# An antibody interface on a helix-turn-helix domain

The helix-turn-helix domain protein from Actinomadura posed a problem of mixed chemistry. At the site in question, leucines and tyrosines lay among acidic and basic side chains, beside a short loop with exposed backbone. An antibody Fv had to cover the greasy parts while leaving the charged and polar groups with partners or with water.

Target sequence: MSDRHDPDSISGEPTDDATNELRVYTVLEVAELLGVSRDTVFALLRTGELRSIRIRERGRRVTHGQLRAYLKRREDAADSDSA

Starting Fv: VH: QVQLQQSGSELVRPGASVKLSCKASGYDFTRYQMHWVKQRPGQGLEWIGTIIPLLDVAYYDEKFKNKATLTVDTSSSTAFMQLSSLTSEDSAVYFCTRLQAGGRGPRALQYWGQGTLVTVSA VL: QAVVTQESALTTSPGETVTLTCRSSTGAVTTSKYANWVQEKPDHFFTGLIGDTNIRVPGVPARFSGSLIGHKAALTITGAQTEDESVYFCALLVGLRAVFGGGTKLTVL

Backbone model:
């Protein structure tokens, strides 16, 4: 569960949270959300730092949960980037 | 045409809270990071934090973790920042700015709101 | 915590080339910092000029260019014009965080 500034505290919403929980994202969508290049997203997938699933042969998708987990790990590592 | 329309100026008392809004139009609000920035007179810009609307996840600079709360309402394409326990140090102009995604151009803070003046006065 | 430092003020003349710099307290500015340049015109009118160190935002005049010079990010205005008189901010983007410089007031006389 998130820390004390949890934006997930939307209450009373019908299905939007459940819909987002099941959502998958293309590499382009992930790049847009993270504010990085597509090459950066591919590098993250290649190293396993960002997890994914495959949907048919057309491509890799990142689930909503996988993306949030990546961001949590990234936040925990953010202090080391400033050093 | 991308536009970020911020709420009007606020005159508030110390100890109160205020909630500022930034209404986005001209793009898919959920797909892009929204950043919030503080500018005090005669000083540079301070980054407050960012929110990723589709994920409903916010990150804050350490100085603002206990001052600012970032939220979104995706149905109205509006980002919000609540400032709590206001002091004179919080008197400033506050901006929202959208980060351009890397897959559709440079990673750039291209679009800015017009700013909201907050004045904290006894 | 990183501190981003810019010249406080620079003066140039129409037609001259001027370069603004952006330095980080934590080390050299590399392409992994995705240096941004943002222009503030009067009454808090902000617009982005450069992202990814050297890529112009669409619509930005070609006289604006970004680069890395001597461990700093740089904004060069080649053939400055009177309307370029503004405050210019550098921002370094690291992860999901941004760090802004103090801004450079450019005067064009």
């Amino acid at each position: 569960m998130s820390d004390r500034h949890d934006p997930d505290s939307i209450s009373g919403e019908p299905t939007d949270d459940a819909t987002n929980e099941l959502r998958v994202y293309t590499v382009l969508e992930v790049a847009e959300l993270l504010g990085v290049s597509r090459d950066t997203v591919f590098a993250l997938l290649r190293t396993g730092e960002l997890r994914s699933i495959r949907i048919r042969e057309r491509g890799r998708r990142v689930t909503h949960g996988q993306l949030r987990a990546y961001l949590k790990r990234r936040e925990d590592a953010a202090d080391s980037d400033s050093a | 045409q991308v536009q970020l329309q911020q709420s009007g100026s606020e005159l508030v008392r110390p100890g109160a809270s205020v909630k500022l809004s930034c209404k986005a139009s001209g793009y898919d609000f959920t797909r892009y990071q929204m950043h919030w920035v503080k500018q005090r007179p005669g000083q540079g810009l301070e980054w407050i934090g960012t929110i990723i609307p589709l994920l409903d996840v916010a990150y804050y600079d350490e100085k603002f973790k206990n001052k600012a709360t970032l939220t979104v309402d995706t149905s109205s394409s509006t980002a919000f920042m609540q400032l709590s326990s206001l002091t004179s140090e919080d008197s400033a102009v506050y901006f929202c700015t959208r980060l351009q995604a890397g897959g559709r151009g440079p990673r750039a803070l291209q679009y800015w709101g017009q700013g909201t003046l907050v004045t904290v006065s006894a | 915590q990183a501190v981003v430092t810019q010249e406080s003020a620079l003066t140039t003349s129409p037609g001259e080339t001027v370069t603004l710099t952006c330095r980080s307290s934590t080390g050299a500015v590399t392409t992994s910092k995705y240096a941004n340049w943002v222009q503030e015109k009067p009454d808090h009118f902000f617009t982005g000029l450069i992202g990814d160190t050297n890529i112009r935002v669409p619509g930005v005049p070609a006289r604006f260019s970004g680069s890395l010079i001597g461990h700093k990010a740089a904004l060069t205005i080649t053939g400055a014009q009177t309307e370029d008189e503004s405050v210019y901010f550098c921002a370094l983007l690291v992860g999901l965080r941004a760090v802004f410089g103090g801004g450079t007031k450019l005067t064009v006389l």

Structures and outcomes here were all computed rather than measured, with each effect judged from a predicted interface. Binder residues carry the prefix VH or VL, and unprefixed residues are the target's. Numbering runs sequentially along each chain, without an antibody numbering scheme. Each round edited the incumbent, the best design up to that point.

## The heavy-chain loops

Round 1 combined VH Q33Y, VH L55S and VH A101V, and predicted binding was much weaker. VH Q33 had hydrogen-bonded to the backbone of L33 and L34, VH L55 had packed against L67, and VH A101 had only grazed A31 and E32. The variant could not be placed reliably, and no single edit could be blamed. The starting design remained the incumbent.

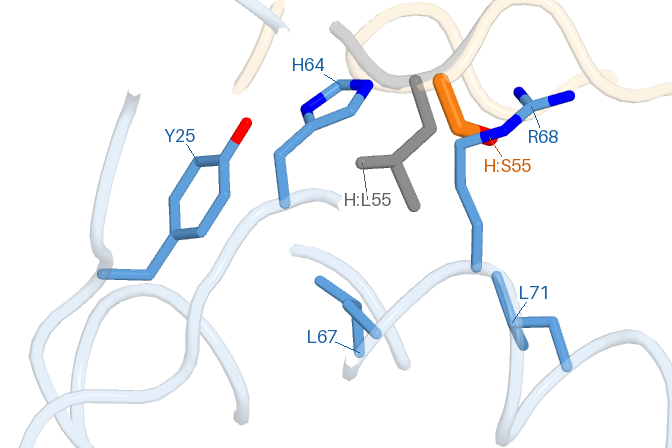
VH L55S, laid onto the earlier pose, with the old side chain in gray, the new one in orange and target Y25, H64, L67, R68 and L71 in blue. Only one of the repeated predictions is pictured each time, with dashes for its possible hydrogen bonds; the text follows the consensus of the predictions, so the two can differ.

In round 2, VH R104H was predicted to roughly preserve affinity. This CDR-H3 arginine had formed a salt bridge with E32, whereas histidine made no lasting contact. The bridge apparently contributed little, as often happens when water competes for both charges. The edit was not kept.

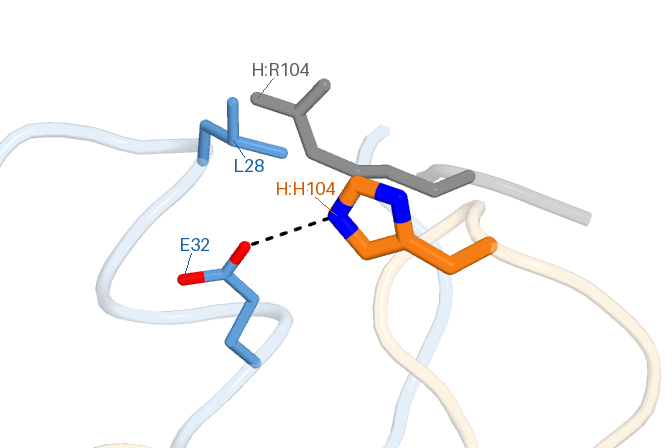
VH R104H with target L28 and E32.

With VH I52H in round 3, the binder was expected to grip more loosely than the incumbent. The CDR-H2 isoleucine had rested against L33, and the variant had no dependable pose. A flat, polar ring was probably a poor substitute for an aliphatic side chain beside leucine, and isoleucine stayed.

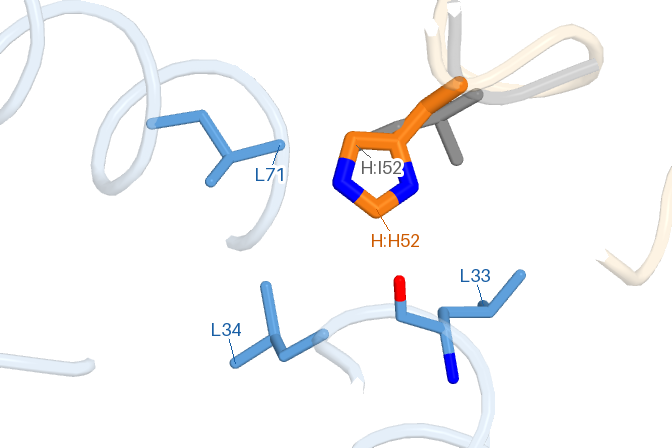
VH I52H with target L33, L34 and L71.

The VH G103D variant of round 4 was predicted to bind about as well as the incumbent. The CDR-H3 glycine had just brushed L28 and R38, while aspartate packed against R38 and formed a salt bridge with it. The cost of stripping water from the pair may have cancelled the gain, and glycine was retained.

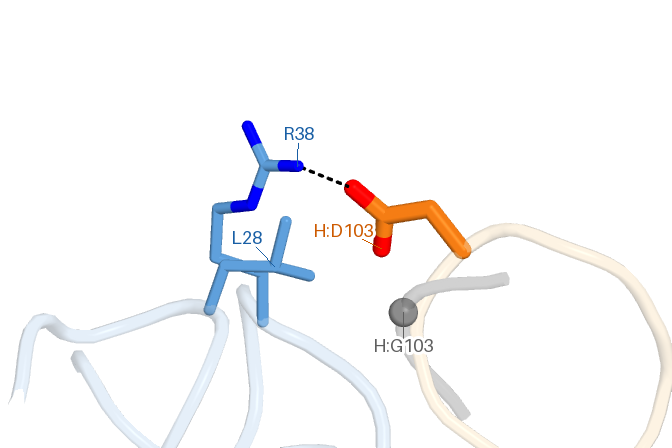
VH G103D with target L28 and R38.

## CDR-L3 and CDR-H2

In round 5, modelled binding after VL G95Q was much stronger. Glycine at this CDR-L3 position had made no stable contact, but glutamine reached R74 and hydrogen-bonded to it. The pose also shifted: VH D56 gained a backbone hydrogen bond to R68, VH R107 moved its hydrogen bond from the backbone of G35 to that of V36, and VL L96 met L34. The benefit plausibly came from both the new bond and this resettling. The variant became the incumbent.

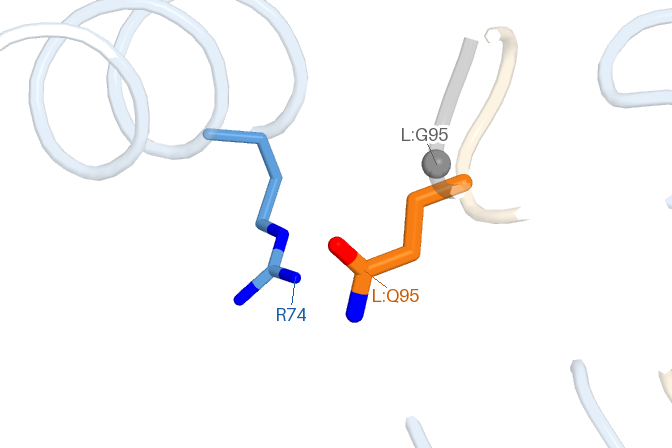
VL G95Q with target R74.

Round 6 tested VH L54W, which was predicted to reduce affinity sharply. The CDR-H2 leucine had nestled against R23, Y25 and L33, with its backbone bonded to N20. The variant yielded no trustworthy pose, suggesting that an indole was too bulky for that space, and it was discarded.

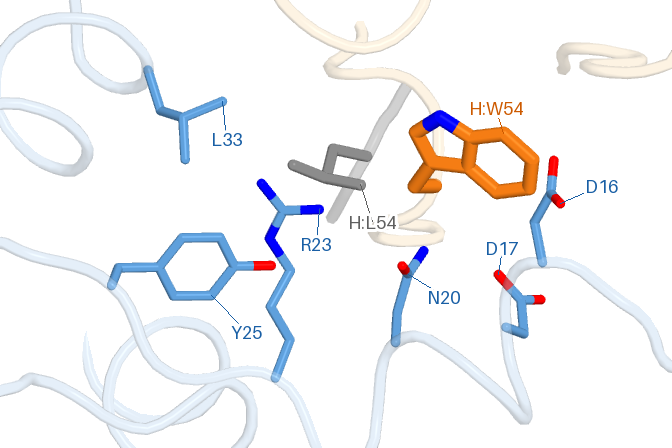
VH L54W, laid onto the earlier pose, with target D16, D17, N20, R23, Y25 and L33.

Once VL R97Q was made in round 7, the modelled grip was looser than the incumbent's. The CDR-L3 arginine had only skimmed A78, and glutamine found no consistent partner, so local contacts explained little. Farther away, VH D56 lost its bond to R68 and VH Y59 its packing on L71, hinting at an indirect effect. Arginine stayed.

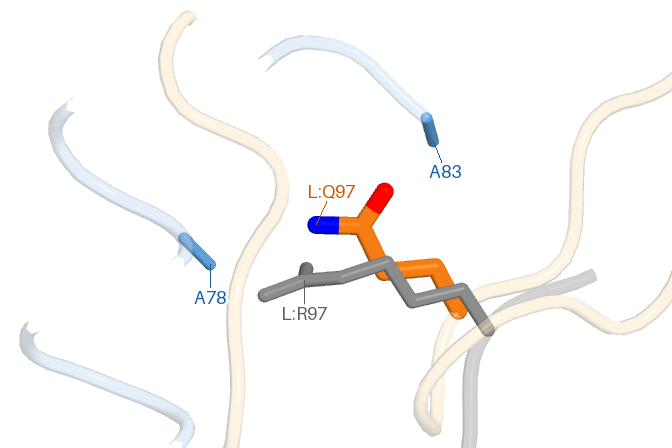
VL R97Q with target A78 and A83.

## Across both chains

The round 8 variant, carrying VH L55Y, VH R107K and VL L96F, was predicted to bind far less avidly than the incumbent. At VH 55, tyrosine gave up leucine's packing on Y25 and spread over H64, L67, R68 and L71. At VH 107, lysine held G35 but not V36, and at VL 96, phenylalanine added L71 and R74 to the contact with L34. The pose moved, and VH D56 lost its bond to R68. Broader aromatic contact had not meant a better fit, though the edits could not be judged separately. None was kept.

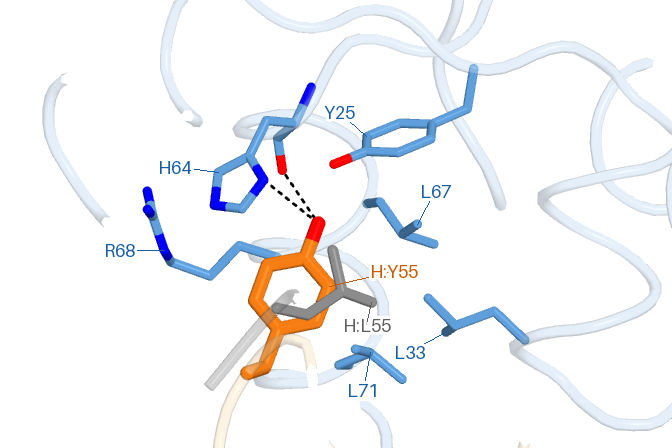
VH L55Y with target Y25, L33, H64, L67, R68 and L71.

Round 9 brought together VH R31N, VH D56E and VL Y34F, and computed binding was much weaker. VH R31 had formed a salt bridge with E29, VH D56 had bonded to R68 through backbone, and VL Y34 had packed on V36 and bonded to the backbone of S37. No reliable pose emerged. Losing the arginine's charge or the tyrosine's hydroxyl could have mattered, but this round could not say which. The incumbent stood.

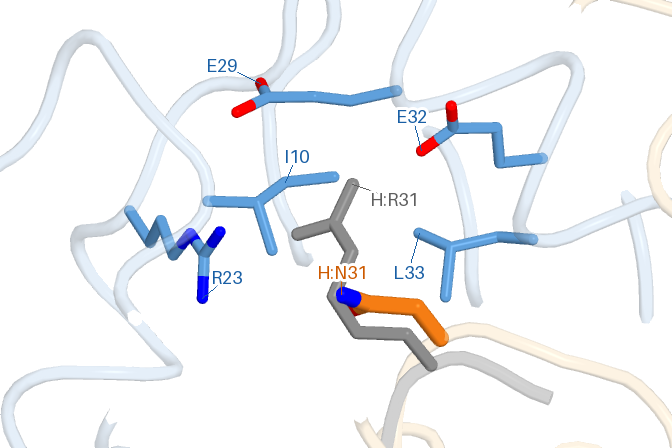
VH R31N with target I10, R23, E29, E32 and L33.

In round 10, VH D28T, VL I55N and VL V94D were together predicted to enhance affinity greatly. None of the old residues had held a steady contact. VH T28 now grazed E13 and VL N55 stayed clear of the target, while VL D94 engaged R74 through a salt bridge and a backbone hydrogen bond. The pose shifted, and VL Q95 gained packing on V36 and Y70 and a hydrogen bond to Y70. The aspartate offered the most obvious explanation, but it was never tested alone. All three edits entered the new incumbent.

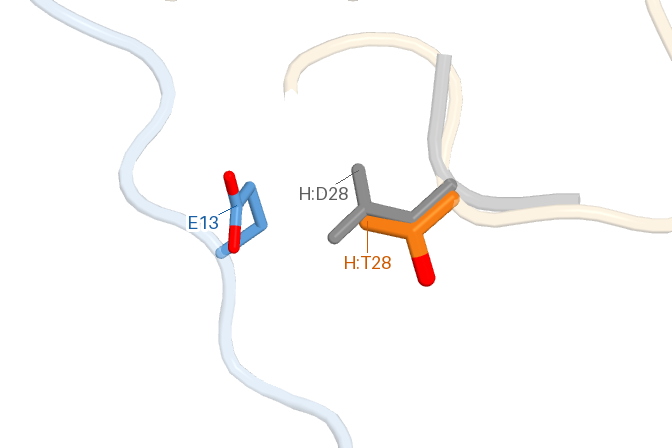
VH D28T with target E13.

## CDR-H2 and CDR-H1

With VH Y59N in round 11, the binder was expected to hold on about as tightly as the incumbent. The CDR-H2 tyrosine had packed against L71 and E75 and hydrogen-bonded to their backbone, whereas asparagine kept only the packing on E75. The lost contacts were apparently dispensable, but the edit offered no advantage and was left out.

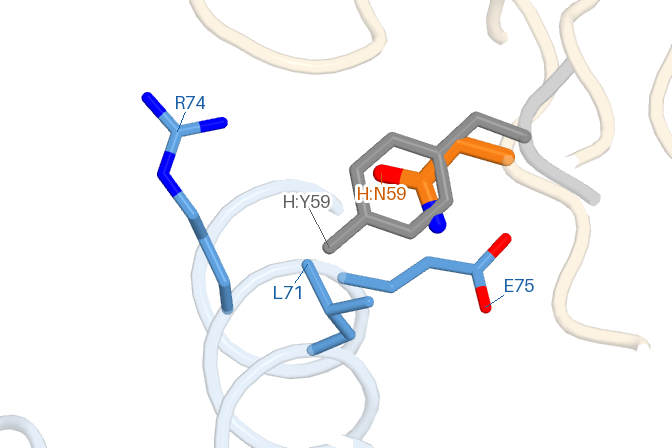
VH Y59N with target L71, R74 and E75.

The VH I52W variant of round 12 was predicted to bind far less avidly than the incumbent. Tryptophan traded isoleucine's packing on L33 for a hydrogen bond to that residue's backbone and packing on L71. Meanwhile VH L54 left R23, VH L55 left Y25, and the salt bridge from VL D94 to R74 broke. Like histidine earlier, the ring seemed ill suited to this spot, and it was rejected.

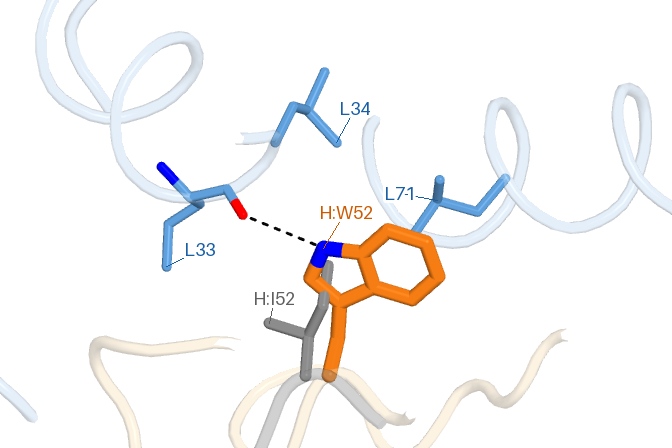
VH I52W with target L33, L34 and L71.

In round 13, predicted binding after VH R31F was much weaker. The CDR-H1 arginine had paired with E29 despite lying near the like charge of R23. Phenylalanine merely leaned on E32. The salt bridge probably outweighed the repulsion, a reading consistent with round 9, which had also removed this charge. Arginine was retained.

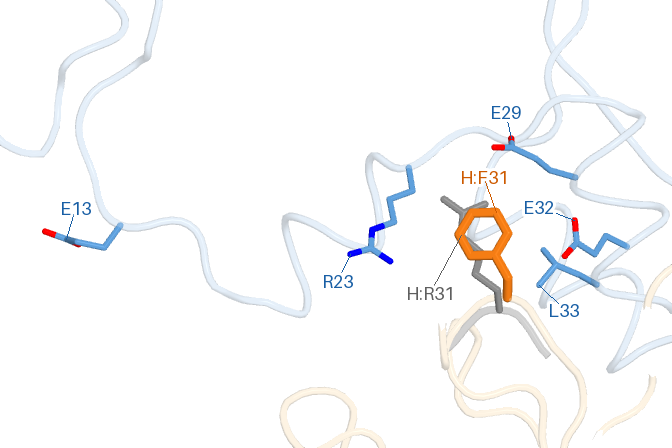
VH R31F with target E13, R23, E29, E32 and L33.

## The light-chain loops

Round 14 tried VL Y34K, which was predicted to reduce affinity severely. The CDR-L1 tyrosine had packed on V36 and hydrogen-bonded to T40 and the backbone of S37. Lysine maintained none of this, the pose shifted, and CDR-H2 lost contacts with Y25 and R68. Ring and hydroxyl together may have helped seat the Fv, which would also fit the phenylalanine variant in round 9. Tyrosine stayed.

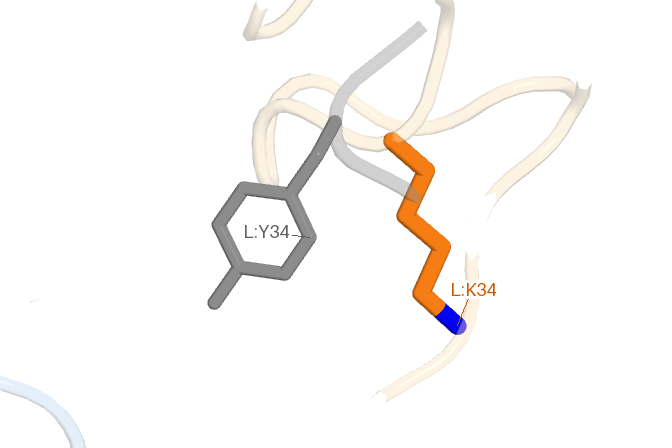
VL Y34K, with the old binder laid onto the new pose and no target residue close enough to draw.

When VL R97Q was made again in round 15, the modelled grip was about as tight as the incumbent's. In this background the arginine sat near the like charge of R74. Glutamine replaced that repulsion with a hydrogen bond, but VL Q95 lost its packing on V36, perhaps offsetting the gain. The contrast with round 7 showed that an edit's effect could depend on its background. It was not adopted.

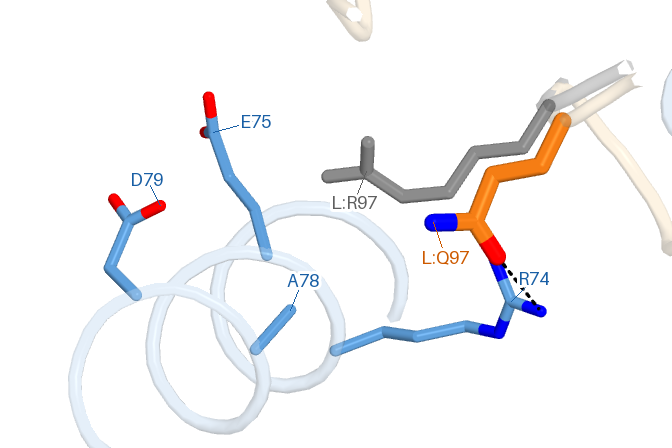
VL R97Q with target R74, E75, A78 and D79.

## What the target wants from a binder

The best design was the incumbent from round 10, carrying VH D28T, VL I55N, VL V94D and VL G95Q. Its interface was modelled with confidence, and it was predicted to bind far better than the starting Fv.

Its sequence: VH: QVQLQQSGSELVRPGASVKLSCKASGYTFTRYQMHWVKQRPGQGLEWIGTIIPLLDVAYYDEKFKNKATLTVDTSSSTAFMQLSSLTSEDSAVYFCTRLQAGGRGPRALQYWGQGTLVTVSA VL: QAVVTQESALTTSPGETVTLTCRSSTGAVTTSKYANWVQEKPDHFFTGLIGDTNNRVPGVPARFSGSLIGHKAALTITGAQTEDESVYFCALLDQLRAVFGGGTKLTVL

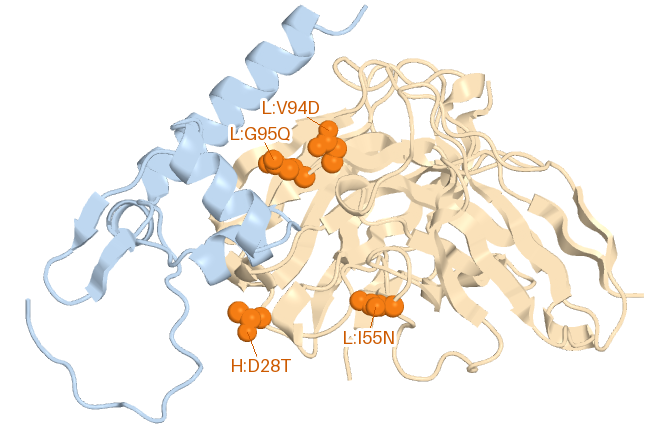
The whole final complex, with the target in pale blue, the binder in pale orange and the side chains that differ from the start as orange spheres.

The predictions favored polar partners for R74 in CDR-L3: glutamine at VL 95, which also reached Y70, and probably aspartate at VL 94. They favored a positive charge at VH 31 facing E29, and tyrosine at VL 34 against V36, S37 and T40. The patch around Y25, L33 and L67 suited aliphatic side chains, with isoleucine at VH 52, leucine at VH 54 and, less certainly, leucine at VH 55. VH Q33 and VH R107 bonded to the backbone from L33 to V36, although neither was tested alone.

The predictions argued against rings at VH 52, tryptophan at VH 54, phenylalanine at VH 31 and lysine at VL 34. VH 59, VH 103 and VH 104 tolerated the changes tried, so a salt bridge or hydrogen bond in a model was not enough to show that a position carried the interface.